Our target is a YceI family protein from Betaproteobacteria: MGALRYGLAGLLLSAGLAAQAQTVDLAKSQLKFTFKQEEVPVEGQFRKFAAQVSFDPAKPEAGKAEVSVELSSVDGGSPDATGELGKKSWFDSAHFPQAKFSASGFKALGGGKFQAPGKLSLKGKTLPVTVTFTSKPEGKGLLLTGSTTVNRLAFAVGDGVWADTDSVADAVQVQFKLLVNP

Our starting binder is an antibody Fv, with a heavy and a light chain: VH: QVQLQQSGPRLVRPSQTLSLTCAISGDSVSRGLIYWSWIRQSPSRGLEWLGRTIGARSFENDYAVSVKSRITVNPDTSRNQFTLQLNSVTPEDTALYYCARSRPNFQMISSLKFDYWGQGTLVTVSS VL: QSALTQPASVSGSPGQSITISCTGTSSVVEYMDYLNWYQQHPDKAPKVLLYEVSKRPSGVSSRFSGSKSGNTASLTISGLQAEDQADYHCSSYASEGPQVFGGGTKLTVL

In silico complex, binder last:
């Protein structure tokens, strides 16, 4: 009888130590991009993505991020733009349904700014991409706001007749807000 | 400056093929983000868009439903021009024919703002 | 049946303001933000006057302005001048076809 009472107490303590990692509140998060057609901005966003983020501003070197984007969830701002972005010359989302970003070993830049050196997998290619972001307290969590520039043609995004950089710029600005809760 | 210069016959017999040419200067028919269109004008129907090519890619052409079974628009990269062929013409095809350029907006790739026009060719279809 | 309806004619005196309407059916109403206006003088090709309802290309006088309310776009010409005497055409994308034009409006300057 006595040994069973101590065993039950140990099990209760073990259950308490199984607390969860940080979670991303996708409802309060966004992932956007902007590129230019002959100096006219075209803005888009992804309606569906998943993110796993582990980040402590006091220990950026232990930072990790894994982001997976459903490319068919793209909203190009109009039916024409949305339809075009899914085509073979753009995302080819029927064959490459996801884009993936992974990063680890974040760096502090001072002034509340950080870098996340990582790799982006898009349309069958994996290339280094470094993201710069700021971290601010937001409720019980952290609001990560950041950006990076991606050269679309390095991933063969918008190739064929769209590859003319005088017509559609190679640089794509990617902007995000991620609410990370403890 | 972009200029569009039209040429072709002014009289075509019923059941024959109407063929017109639009020569381009100051731009290239092969430039991939440019639509090259044919538009006609008559007193009864006003301005009527007929069809377009995109760059030198004739297989990606788009045509108005009213003429889709009879129309072909072809680029000619070597002469920097594009052509209209309208088969099986009737007197109802009598009109002033224009070629025109438009630059697609990515948000409205289907939207056609015609910024340069040819001089017009009046084609009469009669026996 | 045209998806864009314009009055056949409008007239005005020099110095007046006039308005030309272009009314869309249900097949164009969702595309009316992309409506264009063309000016066509006698024996000349049309030229773009306004695009996306109200935007003026370089070289177009500020006397030409455009607006939209519901399914009706309006071209307004202020300070009417003799050289404004022309045909005016509206144009838009339509759901059942890639491009439609209004029937045109003949403007007479008295």
């Amino acid at each position: 009888m006595g040994a069973l009472r101590y065993g039950l107490a140990g099990l209760l303590l073990s259950a308490g130590l199984a607390a969860q990692a940080q979670t991303v509140d996708l409802a309060k998060s966004q992932l956007k991009f902007t590129f230019k057609q002959e100096e006219v901005p075209v803005e888009g966003q992804f309606r569906k993505f998943a993110a796993q983020v582990s980040f402590d501003p006091a220990k950026p070197e232990a930072g990790k991020a894994e982001v997976s984007v459903e490319l068919s969830s793209v909203d190009g701002g109009s039916p024409d733009a949305t339809g075009e972005l899914g085509k073979k010359s753009w995302f080819d989302s029927a064959h490459f349904p996801q884009a993936k970003f992974s990063a680890s070993g974040f760096k502090a830049l001072g002034g509340g700014k950080f870098q996340a050196p990582g790799k982006l997998s898009l349309k069958g290619k994996t290339l280094p991409v470094t993201v710069t972001f700021t971290s601010k307290p937001e409720g019980k969590g952290l609001l990560l706001t950041g950006s990076t520039t991606v050269n679309r043609l390095a991933f063969a995004v918008g190739d064929g007749v769209w590859a003319d950089t005088d017509s559609v710029a190679d640089a794509v600005q990617v902007q995000f807000k991620l609410l990370v809760n403890p | 400056q972009v200029q569009l210069q039209q040429s072709g016959p002014r009289l075509v017999r019923p059941s024959q093929t109407l063929s017109l040419t639009c020569a381009i200067s100051g731009d290239s028919v092969s430039r991939g983000l440019i639509y090259w269109s044919w538009i006609r004008q008559s007193p009864s129907r006003g301005l009527e868009w007929l069809g377009r090519t995109i760059g030198a890619r004739s297989f990606e052409n788009d045509y108005a439903v009213s003429v889709k079974s009879r129309i072909t628009v072809n680029p000619d990269t070597s002469r920097n021009q594009f052509t209209l062929q309208l088969n099986s013409v009737t007197p109802e095809d009598t009109a002033l024919y224009y070629c025109a350029r438009s630059r697609p907006n990515f948000q409205m790739i289907s939207s056609l703002k015609f910024d340069y026009w040819g001089q017009g060719t009046l084609v009469t279809v009669s026996s | 049946q045209s998806a864009l309806t314009q009055p056949a004619s409008v007239s005005g005196s020099p110095g007046q303001s006039i308005t030309i309407s272009c009314t869309g059916t249900s097949s164009v109403v969702e595309y009316m933000d992309y409506l264009n206006w063309y000016q066509q003088h006698p024996d000349k090709a049309p030229k773009v006057l306004l695009y996306e309802v109200s935007k003026r290309p370089s070289g177009v006088s500020s006397r030409f302005s455009g607006s939209k309310s519901g399914n009706t776009a309006s071209l307004t010409i202020s300070g009417l001048q003799a050289e404004d005497q022309a045909d005016y055409h509206c144009s838009s994308y339509a759901s059942e076809g890639p491009q439609v034009f209004g029937g045109g409006t003949k403007l007479t300057v008295l």

The site on the target combines strand residues F35, Q37 and V42, helical residues D80, A81, E84 and L85, and loops carrying E38, S78, W90 and the stretch around W162. The antibody reaches it mainly through CDR-H3. Numbering runs sequentially along each chain, without an antibody numbering scheme. Every interface here is a computed model, and every effect on binding is predicted from such models rather than measured. We compare each variant with the template, meaning the best design so far.

We begin in CDR-H3 with heavy-chain Q107->H. The glutamine lies against target G77 and S78 and hydrogen-bonds to S78 and the backbone of G76. The variant is predicted to bind more weakly. The model cannot place it reliably, but a plausible reading is that a rigid ring fails to reproduce the bonds of a flexible amide.

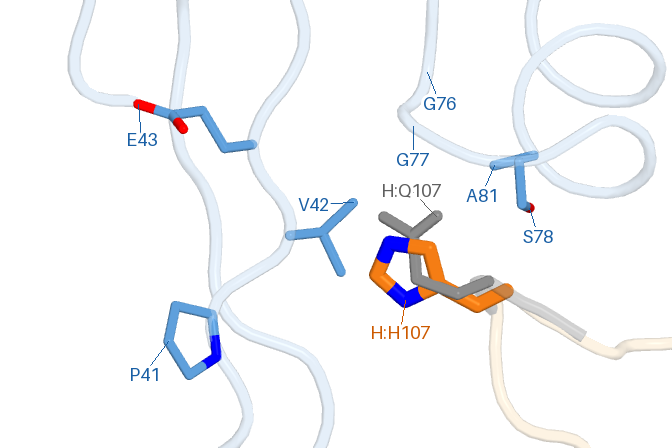
Heavy-chain Q107->H near target G76, G77 and S78, with the old side chain gray, the new one orange and target residues blue. In every panel, a dashed line is a polar contact in that particular model; the text counts only contacts that most of the models share.

Now take heavy-chain Q107->G, which removes the side chain facing that same target loop. The predicted effect is negative, and there is no dependable pose to inspect. Glycine cannot make side-chain hydrogen bonds, and it may also loosen CDR-H3.

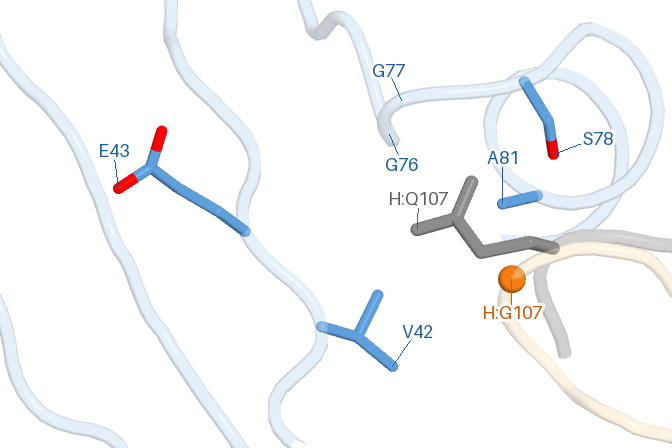
Heavy-chain Q107->G beside target G76, G77, S78 and A81.

Next comes heavy-chain G32->K + N105->D + F106->M. G32, in CDR-H1, grazes target V161, and N105 grazes target Q37. F106 sits among target F35, V42, A81, E84, L85, W90 and W162, with a backbone hydrogen bond to Q37. By the model, this variant is far less likely to bind. Its placement is uncertain. Taking an aromatic ring out of a largely hydrophobic pocket is a natural suspect, although we cannot separate the three mutations.

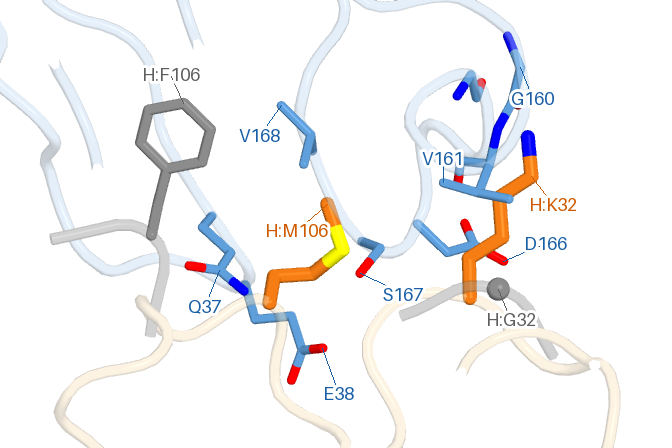
Heavy-chain F106->M and G32->K laid onto the template's pose, with target Q37, E38, V161 and S167.

What about heavy-chain R103->N? This CDR-H3 arginine forms a salt bridge with target E38. We get a large predicted loss. No trustworthy pose emerges, but asparagine is short and neutral, so the missing charge pair is the likely cause.

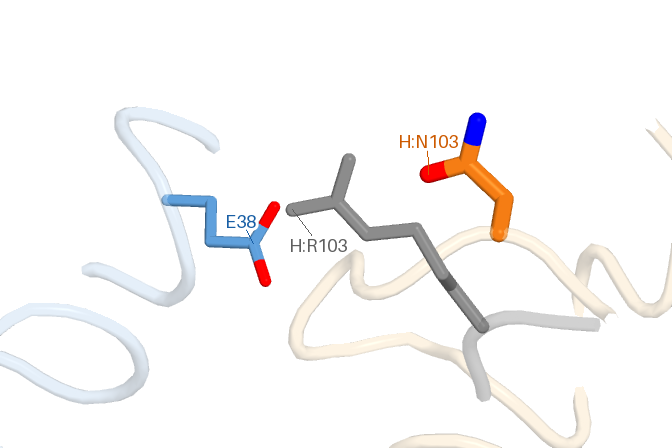
Heavy-chain R103->N laid onto the template's pose, beside target E38.

Heavy-chain R103->D + P104->V + N105->L changes that arginine and its neighbors: P104, with a backbone hydrogen bond to target Q37, and N105, at the edge of the same residue. The combination is predicted to be very damaging. We have no reliable new contacts. Aspartate would put a negative charge near target E38, which fits the previous result, though replacing the proline and asparagine could also matter.

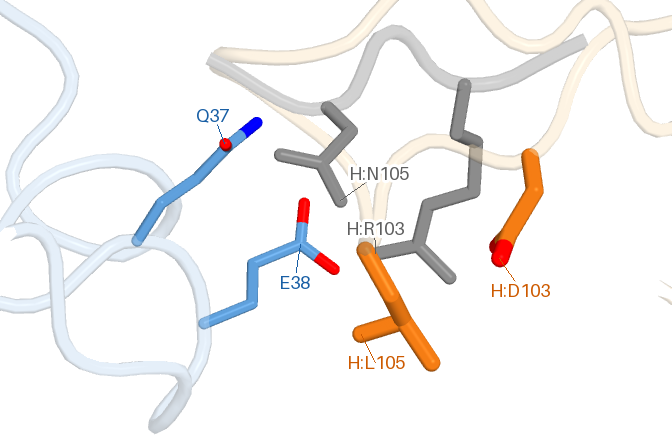
Heavy-chain N105->L and R103->D laid onto the template's pose, with target Q37 and E38.

Consider heavy-chain L33->Y + F106->Y + Q107->Y. L33, in CDR-H1, rests on target W162 and S167, while F106 fills the pocket and Q107 holds the target's S78 loop. This variant is predicted to bind much more weakly, and the model settles on no convincing arrangement. Three bulky phenols may crowd the interface, but we cannot blame any one of them.

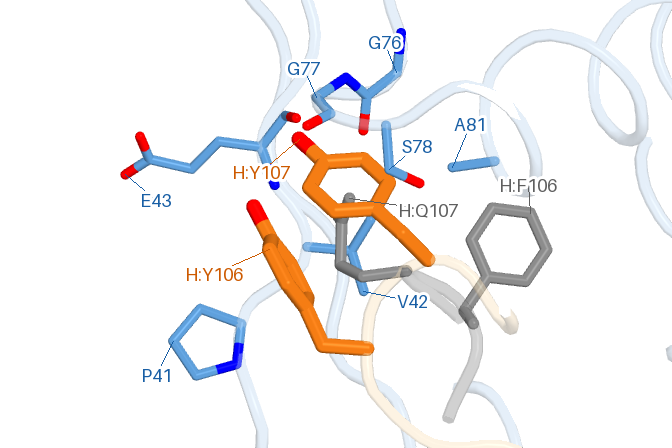
Heavy-chain F106->Y and Q107->Y laid onto the template's pose, near target V42, G76, S78 and A81.

In heavy-chain G32->L + F106->W + M108->K, the pocket residue changes along with two peripheral ones: G32 brushes target V161, and M108 brushes target S78 and D80. The result is a predicted loss, so the starting design remains our template. The pose is again unresolved. Tryptophan may be too large for the pocket, although it is not tested alone.

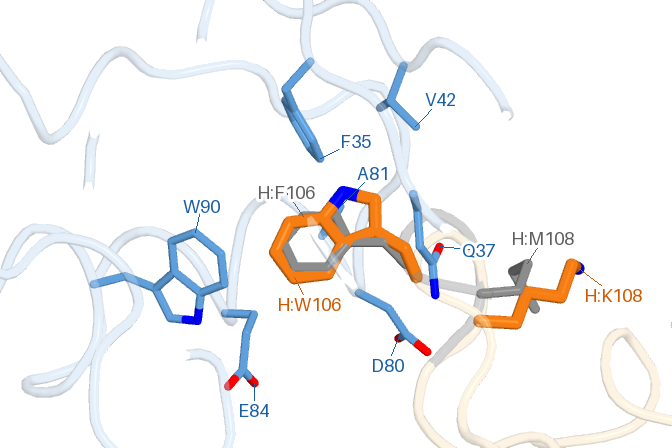
Heavy-chain F106->W and M108->K with target F35, V42, D80, E84 and W90.

Further along CDR-H3 is heavy-chain S110->H. The serine makes backbone and side-chain hydrogen bonds with target D80. The variant is predicted to bind much more tightly, and it becomes the template. Yet in this model the histidine hardly meets D80. Elsewhere, heavy-chain G32 gains a backbone hydrogen bond to target D164, and heavy-chain L33 reaches target V161, while heavy-chain Q107 and I109 lose their packing against target G77 and E84, respectively. The antibody may settle a little differently, but the local contacts do not explain the gain.

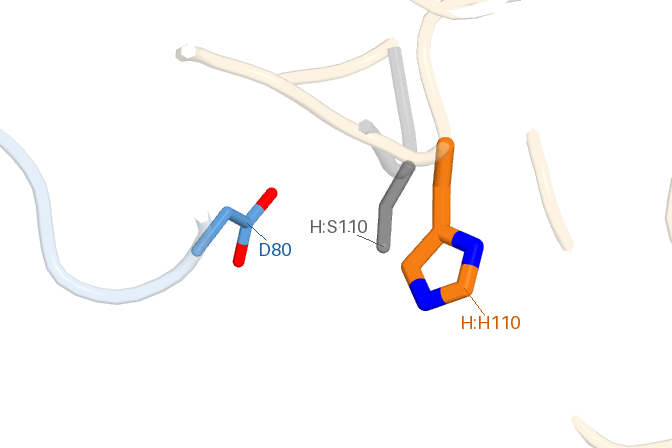
Heavy-chain S110->H beside target D80.

On that template we try heavy-chain P104->L. The proline's contact is its backbone hydrogen bond to target Q37. The predicted effect is positive, and we carry the leucine forward. It keeps that bond and also leans on target W162, so added hydrophobic contact is a likely reason. Heavy-chain L33 meanwhile trades target V161 for Q37, and heavy-chain I54 and E60, in CDR-H2, come against V161.

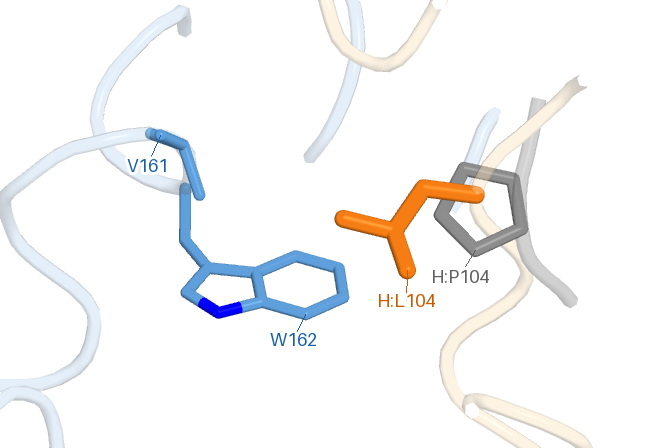
Heavy-chain P104->L with target V161 and W162.

Here is heavy-chain F106->Y on its own, adding a hydroxyl to the ring enclosed by target F35, V42, L85, W90 and their neighbors. The predicted loss is large. Tyrosine occupies the same pocket but no longer touches target E84. Also lost are a salt bridge from heavy-chain R31 to target E38 and the backbone bond from heavy-chain L104 to target Q37. The pocket probably has little room for a polar group, and burying a hydroxyl without a partner is costly.

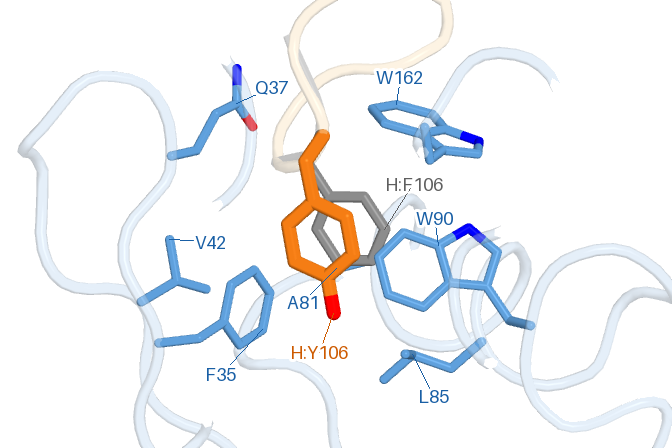
Heavy-chain F106->Y among target F35, Q37, V42, A81, L85, W90 and W162.

We move to CDR-H1 and CDR-H2 with heavy-chain G32->H + L33->M + I54->W. In this template, G32 has a backbone hydrogen bond to target S167, L33 touches target Q37, W162 and S167, and I54 touches target V161. The model makes this variant much less likely to bind. Histidine contacts and hydrogen-bonds to target D164, methionine keeps W162 and S167 but loses Q37, and tryptophan stays on V161. Heavy-chain E60 comes off V161, and heavy-chain I109 comes off target E84 and W162. The added bulk may be prying neighboring contacts apart.

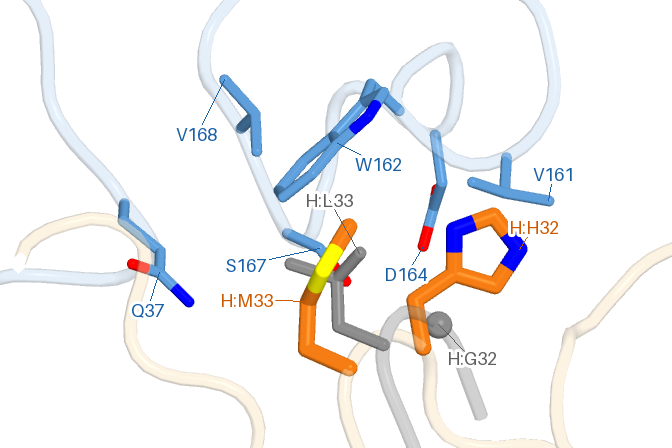
Heavy-chain L33->M and G32->H with target Q37, W162, D164 and S167.

Heavy-chain I54->L changes just the branching of a side chain that rests on target V161. It is predicted to be tolerated, with essentially no change, and the template keeps isoleucine. Leucine makes the same contact, suggesting that either aliphatic shape serves here.

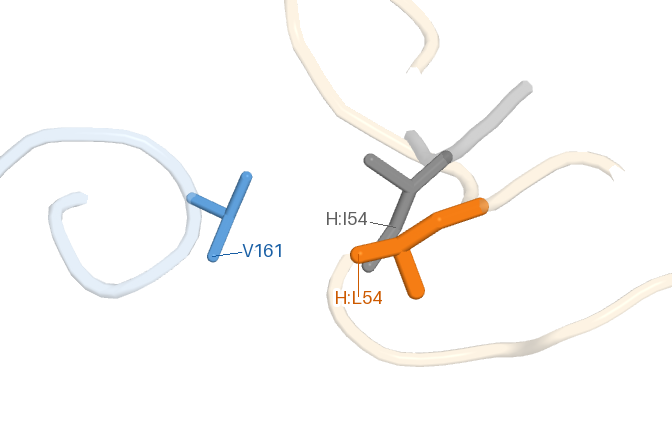
Heavy-chain I54->L beside target V161.

Now look at heavy-chain E60->F + M108->K + I109->V. E60 lies against target V161, and M108 skims target D80. I109 contacts target D80, E84 and W162, with a backbone hydrogen bond to D80. Together the mutations are predicted to be advantageous, and all three enter the template. Phenylalanine covers target G160 as well as V161, lysine still only skims D80, and valine preserves the isoleucine's contacts. Heavy-chain L33 adds target V168, while heavy-chain L104 loses its backbone bond to Q37. A ring may suit the nonpolar patch better than a carboxylate, and lysine may complement the acidic helix, but neither idea is tested separately.

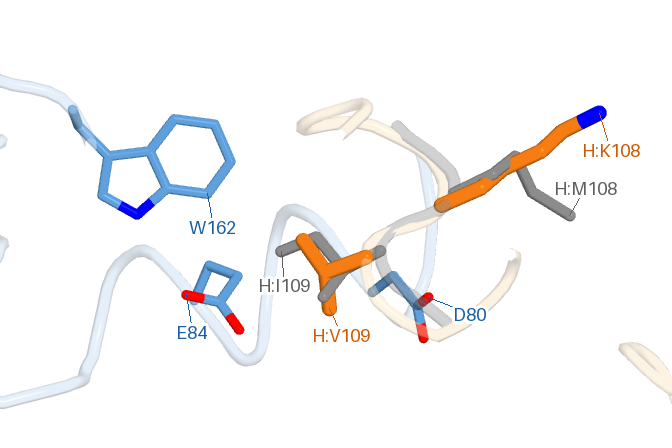
Heavy-chain I109->V and M108->K with target D80, E84 and W162.

Then we have heavy-chain L33->A + Q107->P + H110->S. L33 now touches target Q37, W162, S167 and V168, and Q107 hydrogen-bonds to target S78. In the current template, H110 both presses against target D80 and hydrogen-bonds to it. The predicted effect is strongly negative. The antibody shifts: alanine meets target E38 and S167, proline lies on D80, A81 and E84, and serine finds no consistent partner. Heavy-chain Y35, R57 and L104 gain polar contacts with target D164, D166 and S167, respectively, but heavy-chain G32 loses D164, and heavy-chain I54 and A56 leave V161. Removing several supports at once probably costs more than the new contacts repay.

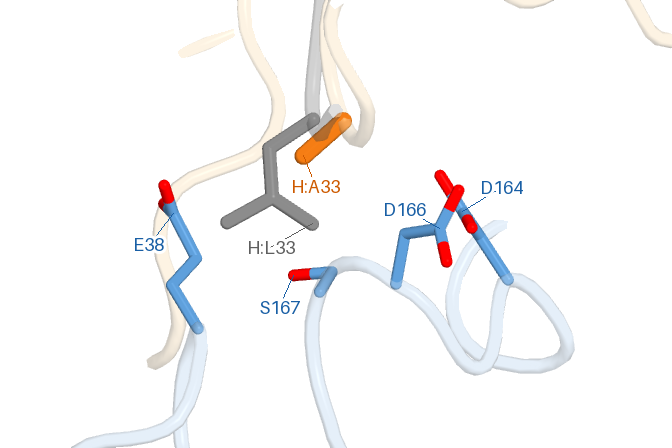
Heavy-chain L33->A with the template laid onto the new pose, near target E38, D164, D166 and S167.

The best design overall therefore carries heavy-chain E60->F + P104->L + M108->K + I109->V + S110->H. Its interface is modelled with confidence, and it is predicted to bind much more tightly than the start.

Here is its sequence: VH: QVQLQQSGPRLVRPSQTLSLTCAISGDSVSRGLIYWSWIRQSPSRGLEWLGRTIGARSFFNDYAVSVKSRITVNPDTSRNQFTLQLNSVTPEDTALYYCARSRLNFQKVHSLKFDYWGQGTLVTVSS VL: QSALTQPASVSGSPGQSITISCTGTSSVVEYMDYLNWYQQHPDKAPKVLLYEVSKRPSGVSSRFSGSKSGNTASLTISGLQAEDQADYHCSSYASEGPQVFGGGTKLTVL

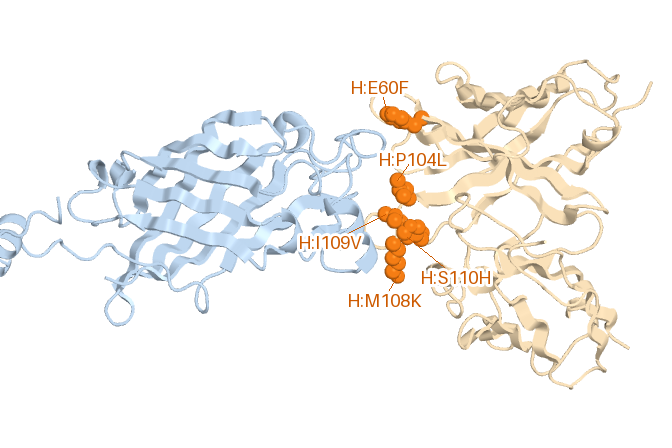
The whole final complex, with the target pale blue, the binder pale orange and side chains that differ from the start as orange spheres.

So what does this target want from a binder? At the center, the predictions favor phenylalanine at heavy-chain 106 for the hydrophobic pocket, arginine at 103 for target E38, and glutamine at 107 for the target's S78 loop. Beside target D80 they favor histidine over serine at heavy-chain 110, with heavy-chain V109 and light-chain Y34 also holding that aspartate. Around target V161 and W162 they favor nonpolar heavy-chain residues: leucine at 104 and, less certainly, at 33, and isoleucine or leucine at 54. Heavy-chain F60, K108 and V109 are supported as a group.

On the heavy chain, the predictions argue against adding a hydroxyl at 106, giving up the positive charge at 103, replacing the amide at 107, or putting bulky rings at 32 and 54 together with methionine at 33.